# Designing a minibinder against holo-[acyl-carrier-protein] synthase

The target is holo-[acyl-carrier-protein] synthase from unclassified candidate division Zixibacteria.

Target sequence: MAKAKNSIGIDLVEVSKIQASHKRFGRRFLAKVLTKGEMAYCRRKRNFYQSISVRFAAKEAFKKALSIYWAKSISWQEVEVTVNKNKVPELKLSPRLRRILGNKQIALSLSHTENFAVAVVLISSIHNS

Starting binder: DEEEEVEAEFEAVVRRALEKGVIDEEVFRRLRAQFRSRMRSGEFNEEEARLFIRALRRLFRRR

Co-folded model of the target and the binder:
Amino acid sequence: MAKAKNSIGIDLVEVSKIQASHKRFGRRFLAKVLTKGEMAYCRRKRNFYQSISVRFAAKEAFKKALSIYWAKSISWQEVEVTVNKNKVPELKLSPRLRRILGNKQIALSLSHTENFAVAVVLISSIHNS
Amino acid sequence: DEEEEVEAEFEAVVRRALEKGVIDEEVFRRLRAQFRSRMRSGEFNEEEARLFIRALRRLFRRR
């Protein structure tokens, strides 16, 4: 089987642990995990910590999905969760990560409750378009 | 029992995705292994498991 593999990553995050990390480490924690654009977005949301938690989970899920293509570390800042005009979350990658993945497609799904956040990332190679 | 219902729901979602070609056999195996492992270890309560299933449905619907 010489066909390119698809990959999926998942991560589940307890919102209270994100809140505790922010309380303990202050802005350093948020600045480490979030891009400036993500921070601006999350500050506008009523569910501040849930919004942070899904982004944390998204980046962890992406790293897991990426691992079959690239086993080395990546920076939190190289992955950004954006929301398009239809309110659908998407991943924006650094030029370096985009080059690593080439034309592979990335699908992202986020969900949360008061207490938990989950992210699922699917990286796929499509032979036909 | 609620755990059996959640597990059956998970299986239905991923099996349908496999049959429709949205995911391949490798992705299917990894999803089943991760879900079952988290259920057995107690890392998934019912709320967490249902949240995960909801995220999968959304992901597969876009495909």
């Amino acid at each position: 089987m010489a066909k390119a593999k698809n990959s999926i990553g998942i991560d589940l995050v307890e919102v209270s642990k994100i809140q505790a990390s922010h309380k303990r480490f202050g802005r350093r924690f948020l600045a480490k995990v979030l891009t400036k654009g993500e921070m601006a977005y999350c500050r506008r949301k009523r569910n501040f910590y849930q919004s942070i938690s899904v982004r944390f989970a998204a980046k962890e899920a992406f790293k897991k999905a990426l691992s079959i293509y690239w086993a080395k570390s990546i920076s939190w800042q190289e992955v950004e969760v954006t929301v398009n005009k239809n309110k659908v979350p998407e991943l924006k990658l650094s030029p370096r990560l985009r080059r690593i993945l080439g034309n592979k497609q990335i699908a992202l799904s986020l969900s949360h409750t008061e207490n938990f956040a989950v992210a699922v990332v699917l990286i796929s190679s499509i032979h036909n378009s | 029992d609620e755990e059996e219902e959640v597990e059956a729901e998970f299986e239905a979602v991923v099996r349908r995705a496999l049959e429709k070609g949205v995911i391949d056999e490798e992705v299917f195996r990894r999803l089943r292994a991760q879900f079952r492992s988290r259920m057995r270890s107690g890392e998934f309560n019912e709320e967490e498991a249902r949240l995960f299933i909801r995220a999968l449905r959304r992901l597969f619907r876009r495909r």

Every structure and effect on binding described here is computed rather than measured.

## Step 1: R30L and L31M

In the binder's second helix, Arg30 grazes target Ser7 and Ile68, while Leu31 rests against target Ile8 and Ile10. How do R30L and L31M compare with the starting design, our first reference?

Result: The variant ranks lower and is dropped. It cannot be placed reliably on the target, so contacts offer no explanation.

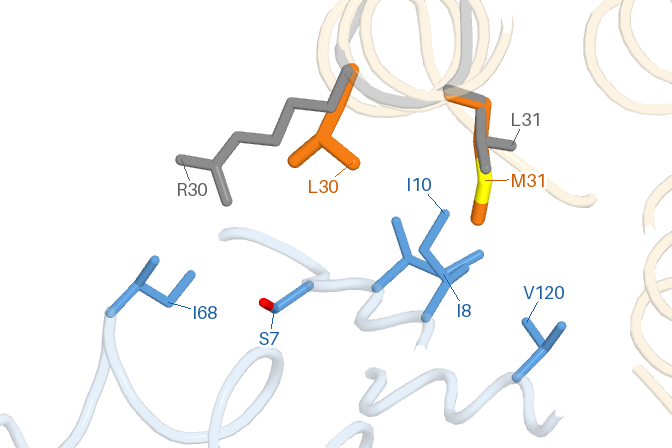
R30L and L31M overlaid on the earlier pose, with old side chains gray, new ones orange, and target residues including Ile8, Ile10 and Ile68 blue. Dashes in these pictures mark polar contacts in a single prediction; the description keeps to bonds found in a majority of the models.

## Step 2: L59Q and R63Y

Binder Leu59, in the third helix, covers target Ala107, Leu108, Ser109 and Val120. The binder's terminal Arg63 touches target Leu122 and hydrogen-bonds to Ser124. What do L59Q and R63Y do?

Result: They are expected to reduce affinity greatly, and no dependable pose emerges. Polar glutamine may be costly to bury here, though the tyrosine could also contribute.

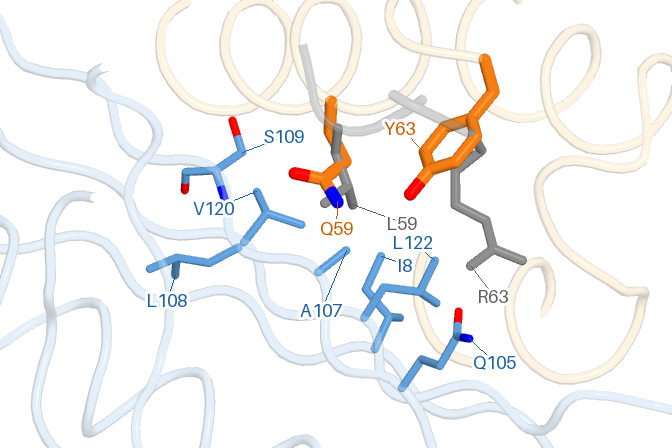
L59Q and R63Y beside target Ala107, Val120 and Leu122.

## Step 3: R30G

Binder Arg30 only brushes target Ser7 and Ile68. What happens when R30G removes its side chain?

Result: This is expected to be a weaker binder, and its placement is uncertain. Arginine's slight contacts hardly explain that; perhaps it supports the binder's own helix.

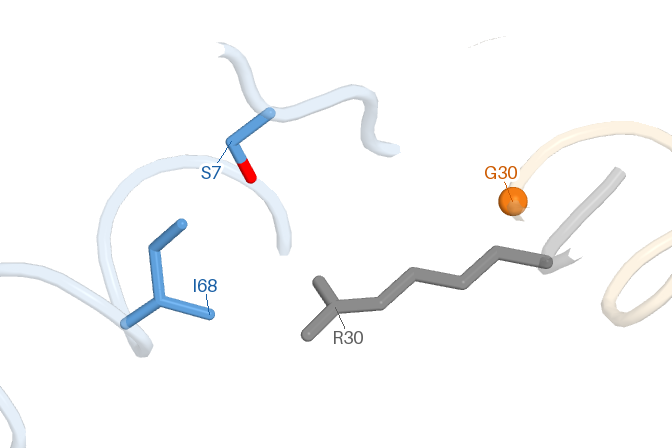
R30G near target Ser7 and Ile68.

## Step 4: R63L

Binder Arg63 meets target Leu122 and hydrogen-bonds to Ser124. How does the shorter, uncharged side chain of R63L fare?

Result: It ranks higher and becomes the reference. Leu63 keeps the contact with target Leu122 but loses the hydrogen bond, suggesting that nonpolar company for that leucine matters more.

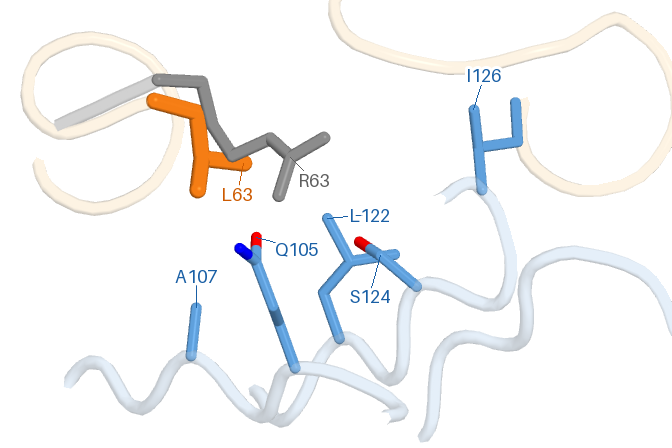
R63L with target Ala107, Leu122 and Ser124.

## Step 5: E7Y and V27I

Binder Glu7, in the first helix, has no persistent target contact. Binder Val27, in the second, touches target Asn6 and Ile8. What follows from E7Y and V27I?

Result: The pair is expected to enhance affinity and is kept. Binder Tyr7 stays off the interface, while Ile27 additionally reaches target Ser7 and Leu122. Binder Gln34 replaces Leu31 against target Ile10, and binder Phe44 gains target Leu12. Isoleucine's extra carbon may fill space, although its effect is not isolated.

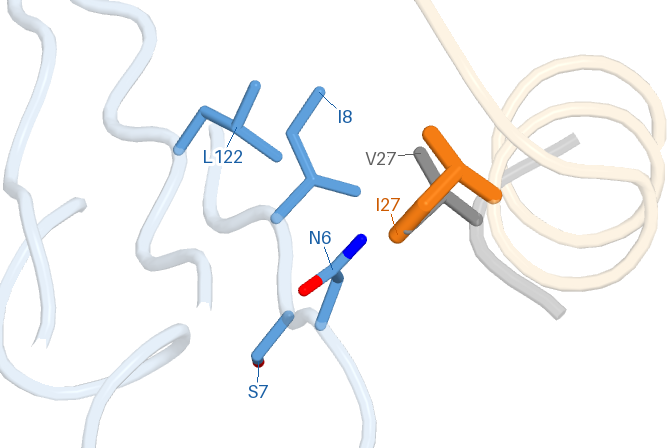
V27I among target Asn6, Ser7, Ile8 and Leu122.

## Step 6: F44M and R58K

Phe44, in a binder loop, leans on target Leu12. Binder Arg58, in the third helix, hydrogen-bonds to the backbone of target Leu110. Where do F44M and R58K leave the design?

Result: It ranks higher, giving a new reference. Both replacements preserve those contacts. Binder Arg38 gains target Leu12 and binder Phe52 gains target Val120, while binder Gln34 loses its packing against target Ile10. Slimmer side chains may let the helices settle better, but either substitution could be responsible.

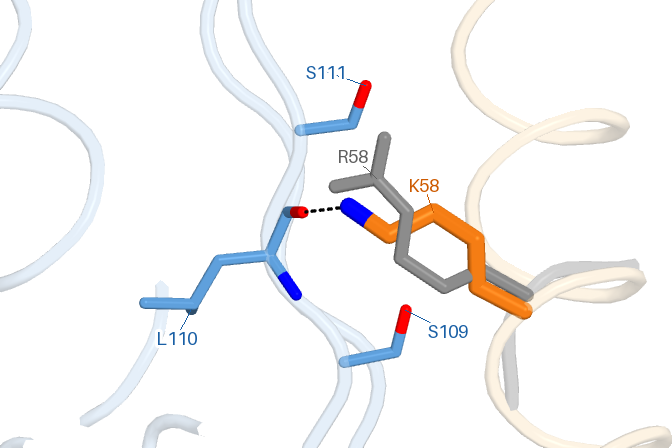
R58K beside target Ser109, Leu110 and Ser111.

## Step 7: R38I and L63I

Binder Arg38, in the second helix, touches target Leu12 but lies near the target's similarly charged Lys64. Binder Leu63 now just skims target Ala107 and Leu122. What would you predict for R38I with L63I?

Result: The variant is expected to be a much weaker binder. Ile63 sits against target Leu122, but Ile38 makes no lasting contact. Losing arginine's reach may outweigh any relief from charge repulsion, though the substitutions are not tested separately.

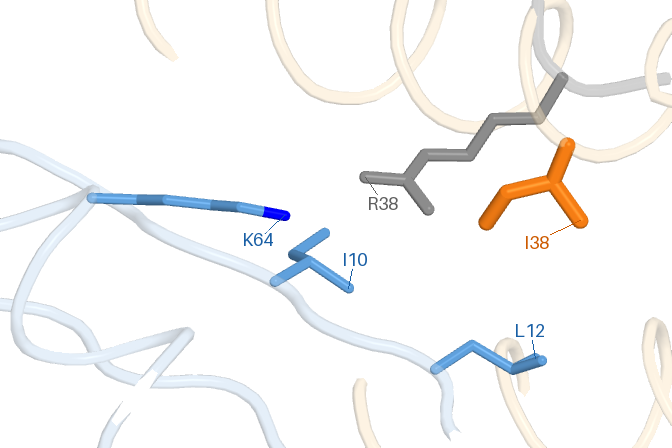
R38I with target Ile10, Leu12 and Lys64.

## Step 8: L59I and L63F

Binder Leu59 spans target Ala107 through Ser109 and Val120, while Leu63 lightly meets target Ala107 and Leu122. How do L59I and L63F, both still hydrophobic, compare?

Result: The design ranks far lower. Ile59 adds target Val121 and Leu122, and Phe63 presses against target Ala107 and Leu122. Contacts shift elsewhere, with binder Ala55 and Phe60 gaining some and binder Arg38, Phe52 and Arg62 losing others. The new shapes may disturb how the helix sits: touching more residues need not mean fitting better.

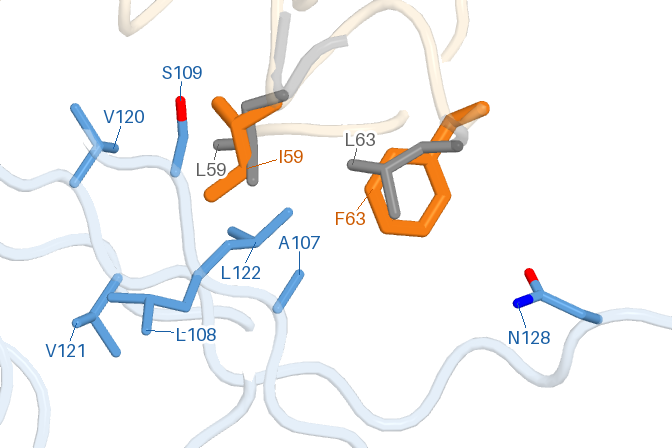
L59I and L63F near target Ala107, Val120, Val121 and Leu122.

## Step 9: E47D

Binder Glu47, early in the third helix, hydrogen-bonds to target Thr113 and lies against Phe116. E47D keeps the charge and removes one methylene. Does that matter?

Result: It is expected to reduce affinity sharply. Asp47 holds no stable target contact, and binder Arg38 loses target Leu12. Aspartate is probably too short to reach the target's Thr113 loop.

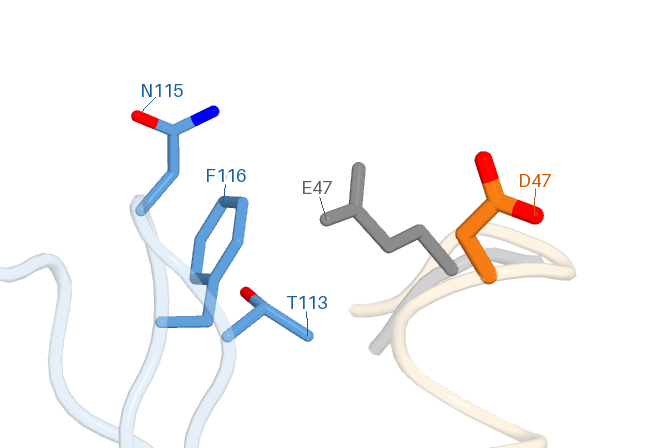
E47D with target Thr113, Asn115 and Phe116.

## Step 10: E48I and L59Y

Along the binder's third helix, Glu48 contacts target Leu12 and Phe116, and Leu59 occupies the patch around target Ala107 and Val120. What do E48I and L59Y bring?

Result: The variant ranks far lower, without a trustworthy pose. Tyrosine may be too bulky for the leucine's site, though Ile48 could share responsibility.

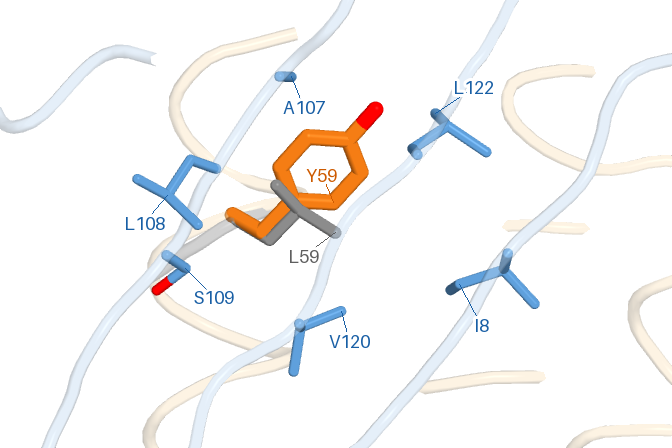
L59Y beside target Ala107, Ser109 and Val120.

## Step 11: D24N, I27Y and L51V

Binder loop residue Asp24 grazes target Asn6, and binder Ile27 contacts target Asn6 through Ile8. Binder Leu51, in the third helix, nestles among target Ser111 through Thr113 and Phe116 through Val118. How do D24N, I27Y and L51V fare together?

Result: This is expected to be a far weaker binder. Asn24 has no consistent contact, while Tyr27 keeps its neighbors and hydrogen-bonds to the target's Ser7 backbone. Val51 loses target Phe116 and Ala117, and binder Glu47 loses its bond to target Thr113. Valine underfilling the site is one plausible cause.

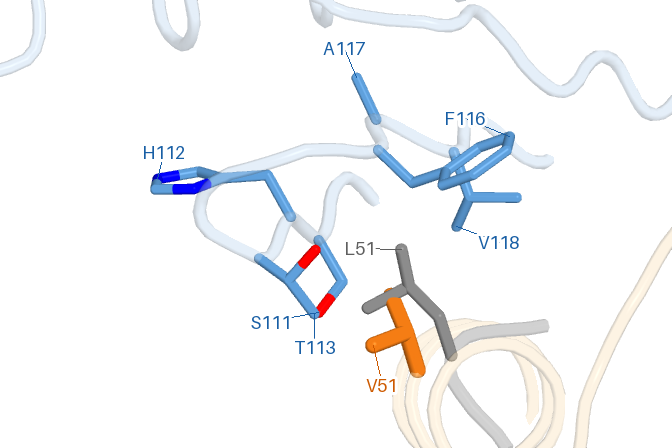
L51V among target Ser111, His112, Phe116 and Val118.

## Step 12: R30Y and L59N

Binder Arg30 skirts target Asn6, Ser7 and Ile68, while Leu59 lies across the target strands bearing Ala107 and Val120. What is the effect of R30Y with L59N?

Result: The pair is expected to reduce affinity greatly, and the pose is unresolved. As in step 2, a polar amide may suit binder position 59 poorly, but again a second substitution clouds the cause.

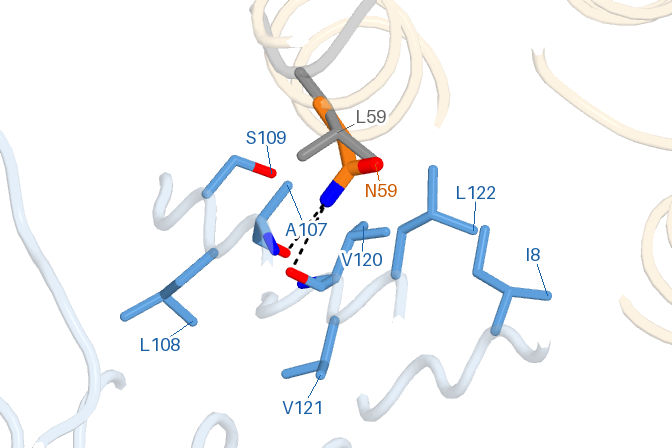
L59N near target Ala107, Leu108 and Val120.

## Step 13: Q34F

Binder Gln34, in the second helix, makes only glancing contact with target Ile10. What happens when Q34F puts an aromatic ring there?

Result: The variant is expected to be a stronger binder and becomes the reference. Phe34 lies against target Ile10 and Leu12. Binder Ile27 gains target Leu122, while binder Arg38 loses target Leu12. The ring likely covers this hydrophobic strand better than an amide can.

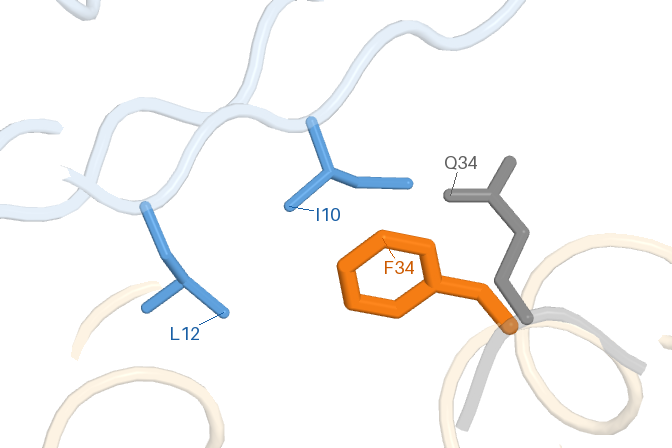
Q34F with target Ile10 and Leu12.

## Step 14: V22L, L31I and E48A

Binder Val22 sits in a loop off the interface, Leu31 touches target Ile8, and binder Glu48 touches target Phe116. Which way do V22L, L31I and E48A move the design?

Result: It ranks higher, and all three carry forward. Leu22 remains unengaged, Ile31 keeps target Ile8, and Ala48 meets target Leu12 and Phe116. Binder Asn45 gains target Phe116 and binder Glu47 bonds to target Asn115, though binder Phe34 loses target Leu12. Small, uncharged alanine may allow a closer approach, but no single substitution can be credited.

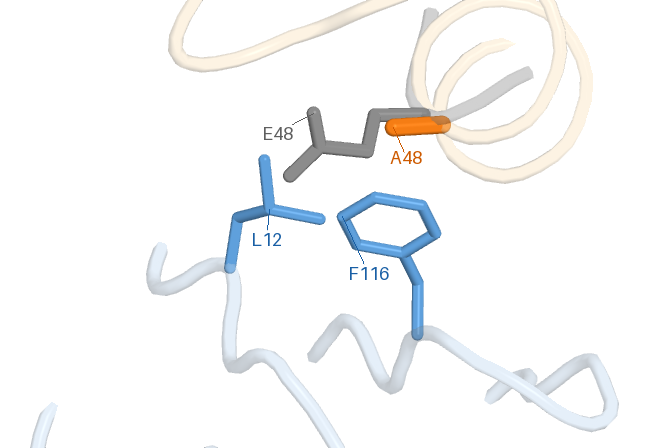
E48A beside target Leu12 and Phe116.

## Step 15: E43Y

Glu43, in a binder loop, brushes target Leu12 and Phe116. What does E43Y do here?

Result: The variant ranks about the same, so the reference stays. Tyr43 only grazes target Leu12, suggesting a peripheral position.

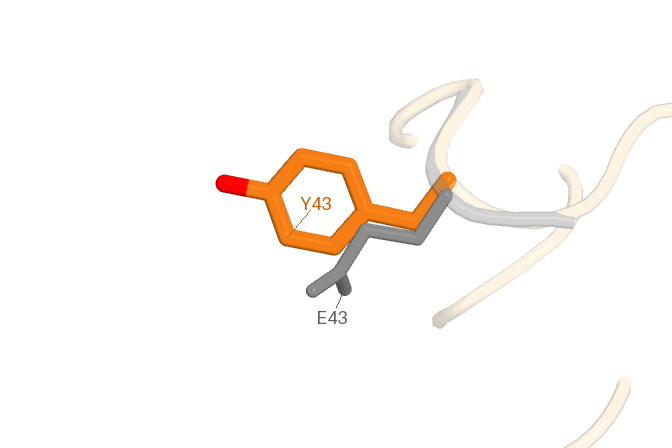
E43Y, with no target residue close enough to draw.

## Step 16: F34M and E47L

Binder Phe34 rests on target Ile10. Binder Glu47 hydrogen-bonds to target Thr113 and Asn115 and contacts Phe116. What should we expect from F34M and E47L?

Result: They are expected to reduce affinity severely. Met34 retains target Ile10, but Leu47 finds no steady partner. Binder Asn45 loses target Phe116, and binder Phe52 and Leu59 lose target Val120. Together with step 9, this points to glutamate's lost hydrogen bonds, although Met34 may contribute.

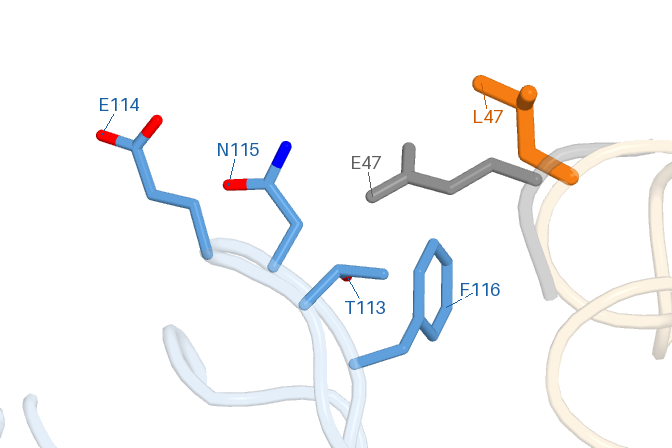
E47L near target Thr113, Asn115 and Phe116.

## Step 17: E43K and L56Y

Binder Glu43 lightly touches target Leu12 and Phe116, and binder Leu56, in the third helix, meets target Val120. How do E43K and L56Y compare with the reference?

Result: The design ranks far lower. Lys43 has no sustained contact, while Tyr56 adds target Ile8 and Ile10, and binder Phe52 also gains contacts. However, binder Asp24 loses its hydrogen bond to target Asn6, and binder Ile27 loses target Ser7 and Leu122. Tyrosine may wedge the second helix away, though the charge reversal could matter too.

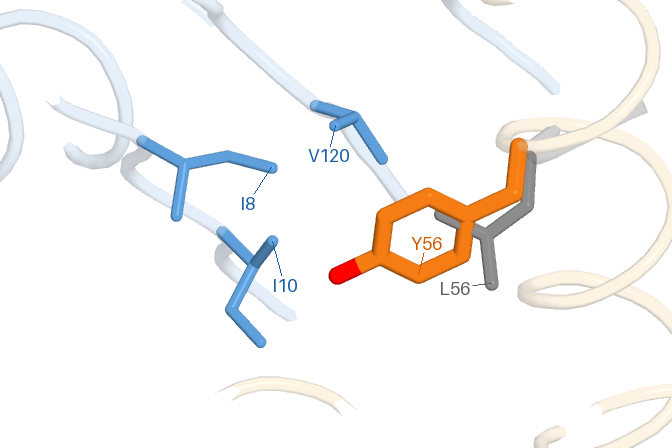
L56Y with target Ile8, Ile10 and Val120.

## What this target wants from a binder

The best design is the reference from step 14, which ranks far higher than the start. It carries E7Y, V22L, V27I, L31I, Q34F, F44M, E48A, R58K and R63L.

Final binder: DEEEEVYAEFEAVVRRALEKGLIDEEIFRRIRAFFRSRMRSGEMNEEAARLFIRALRKLFRRL

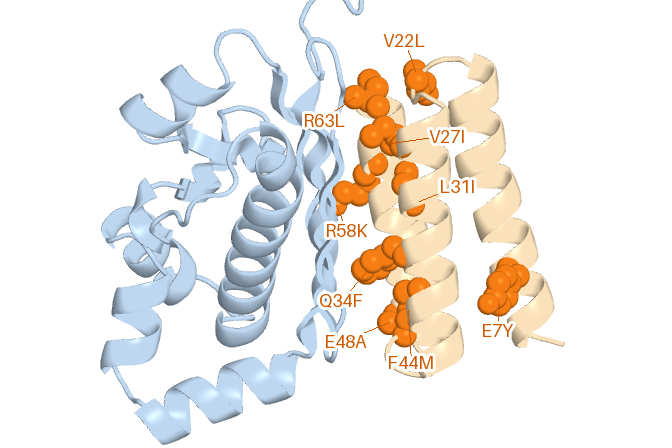
The final complex, with the target pale blue, the binder pale orange and the substituted side chains as orange spheres.

The predictions favor a hydrophobic face fitted to the target's strands. Binder Ile27, Ile31, Phe34, Met44 and Ala48 follow the target's Ile8, Ile10 and Leu12. Binder Leu51 fills the site beside target Phe116 and Val118, binder Phe52, Leu56 and Leu59 gather around target Val120, and binder Leu63 covers target Leu122. Of the retained substitutions, only Q34F and R63L show their benefit alone.

They also favor polar groups with enough reach, above all binder Glu47, which bonds to target Thr113 and Asn115. Binder Lys58 and Arg62 bond to the target backbone at Leu110 and Leu108.

The predictions argue against shortening binder Glu47 or stripping Arg30 to glycine. Less directly, since these substitutions come in combinations, they disfavor making binder position 47 nonpolar, shrinking Leu51, enlarging Leu56, or replacing Arg38 or Leu59. On this surface, matching each side chain's length and shape to its site appears to matter more than adding contacts.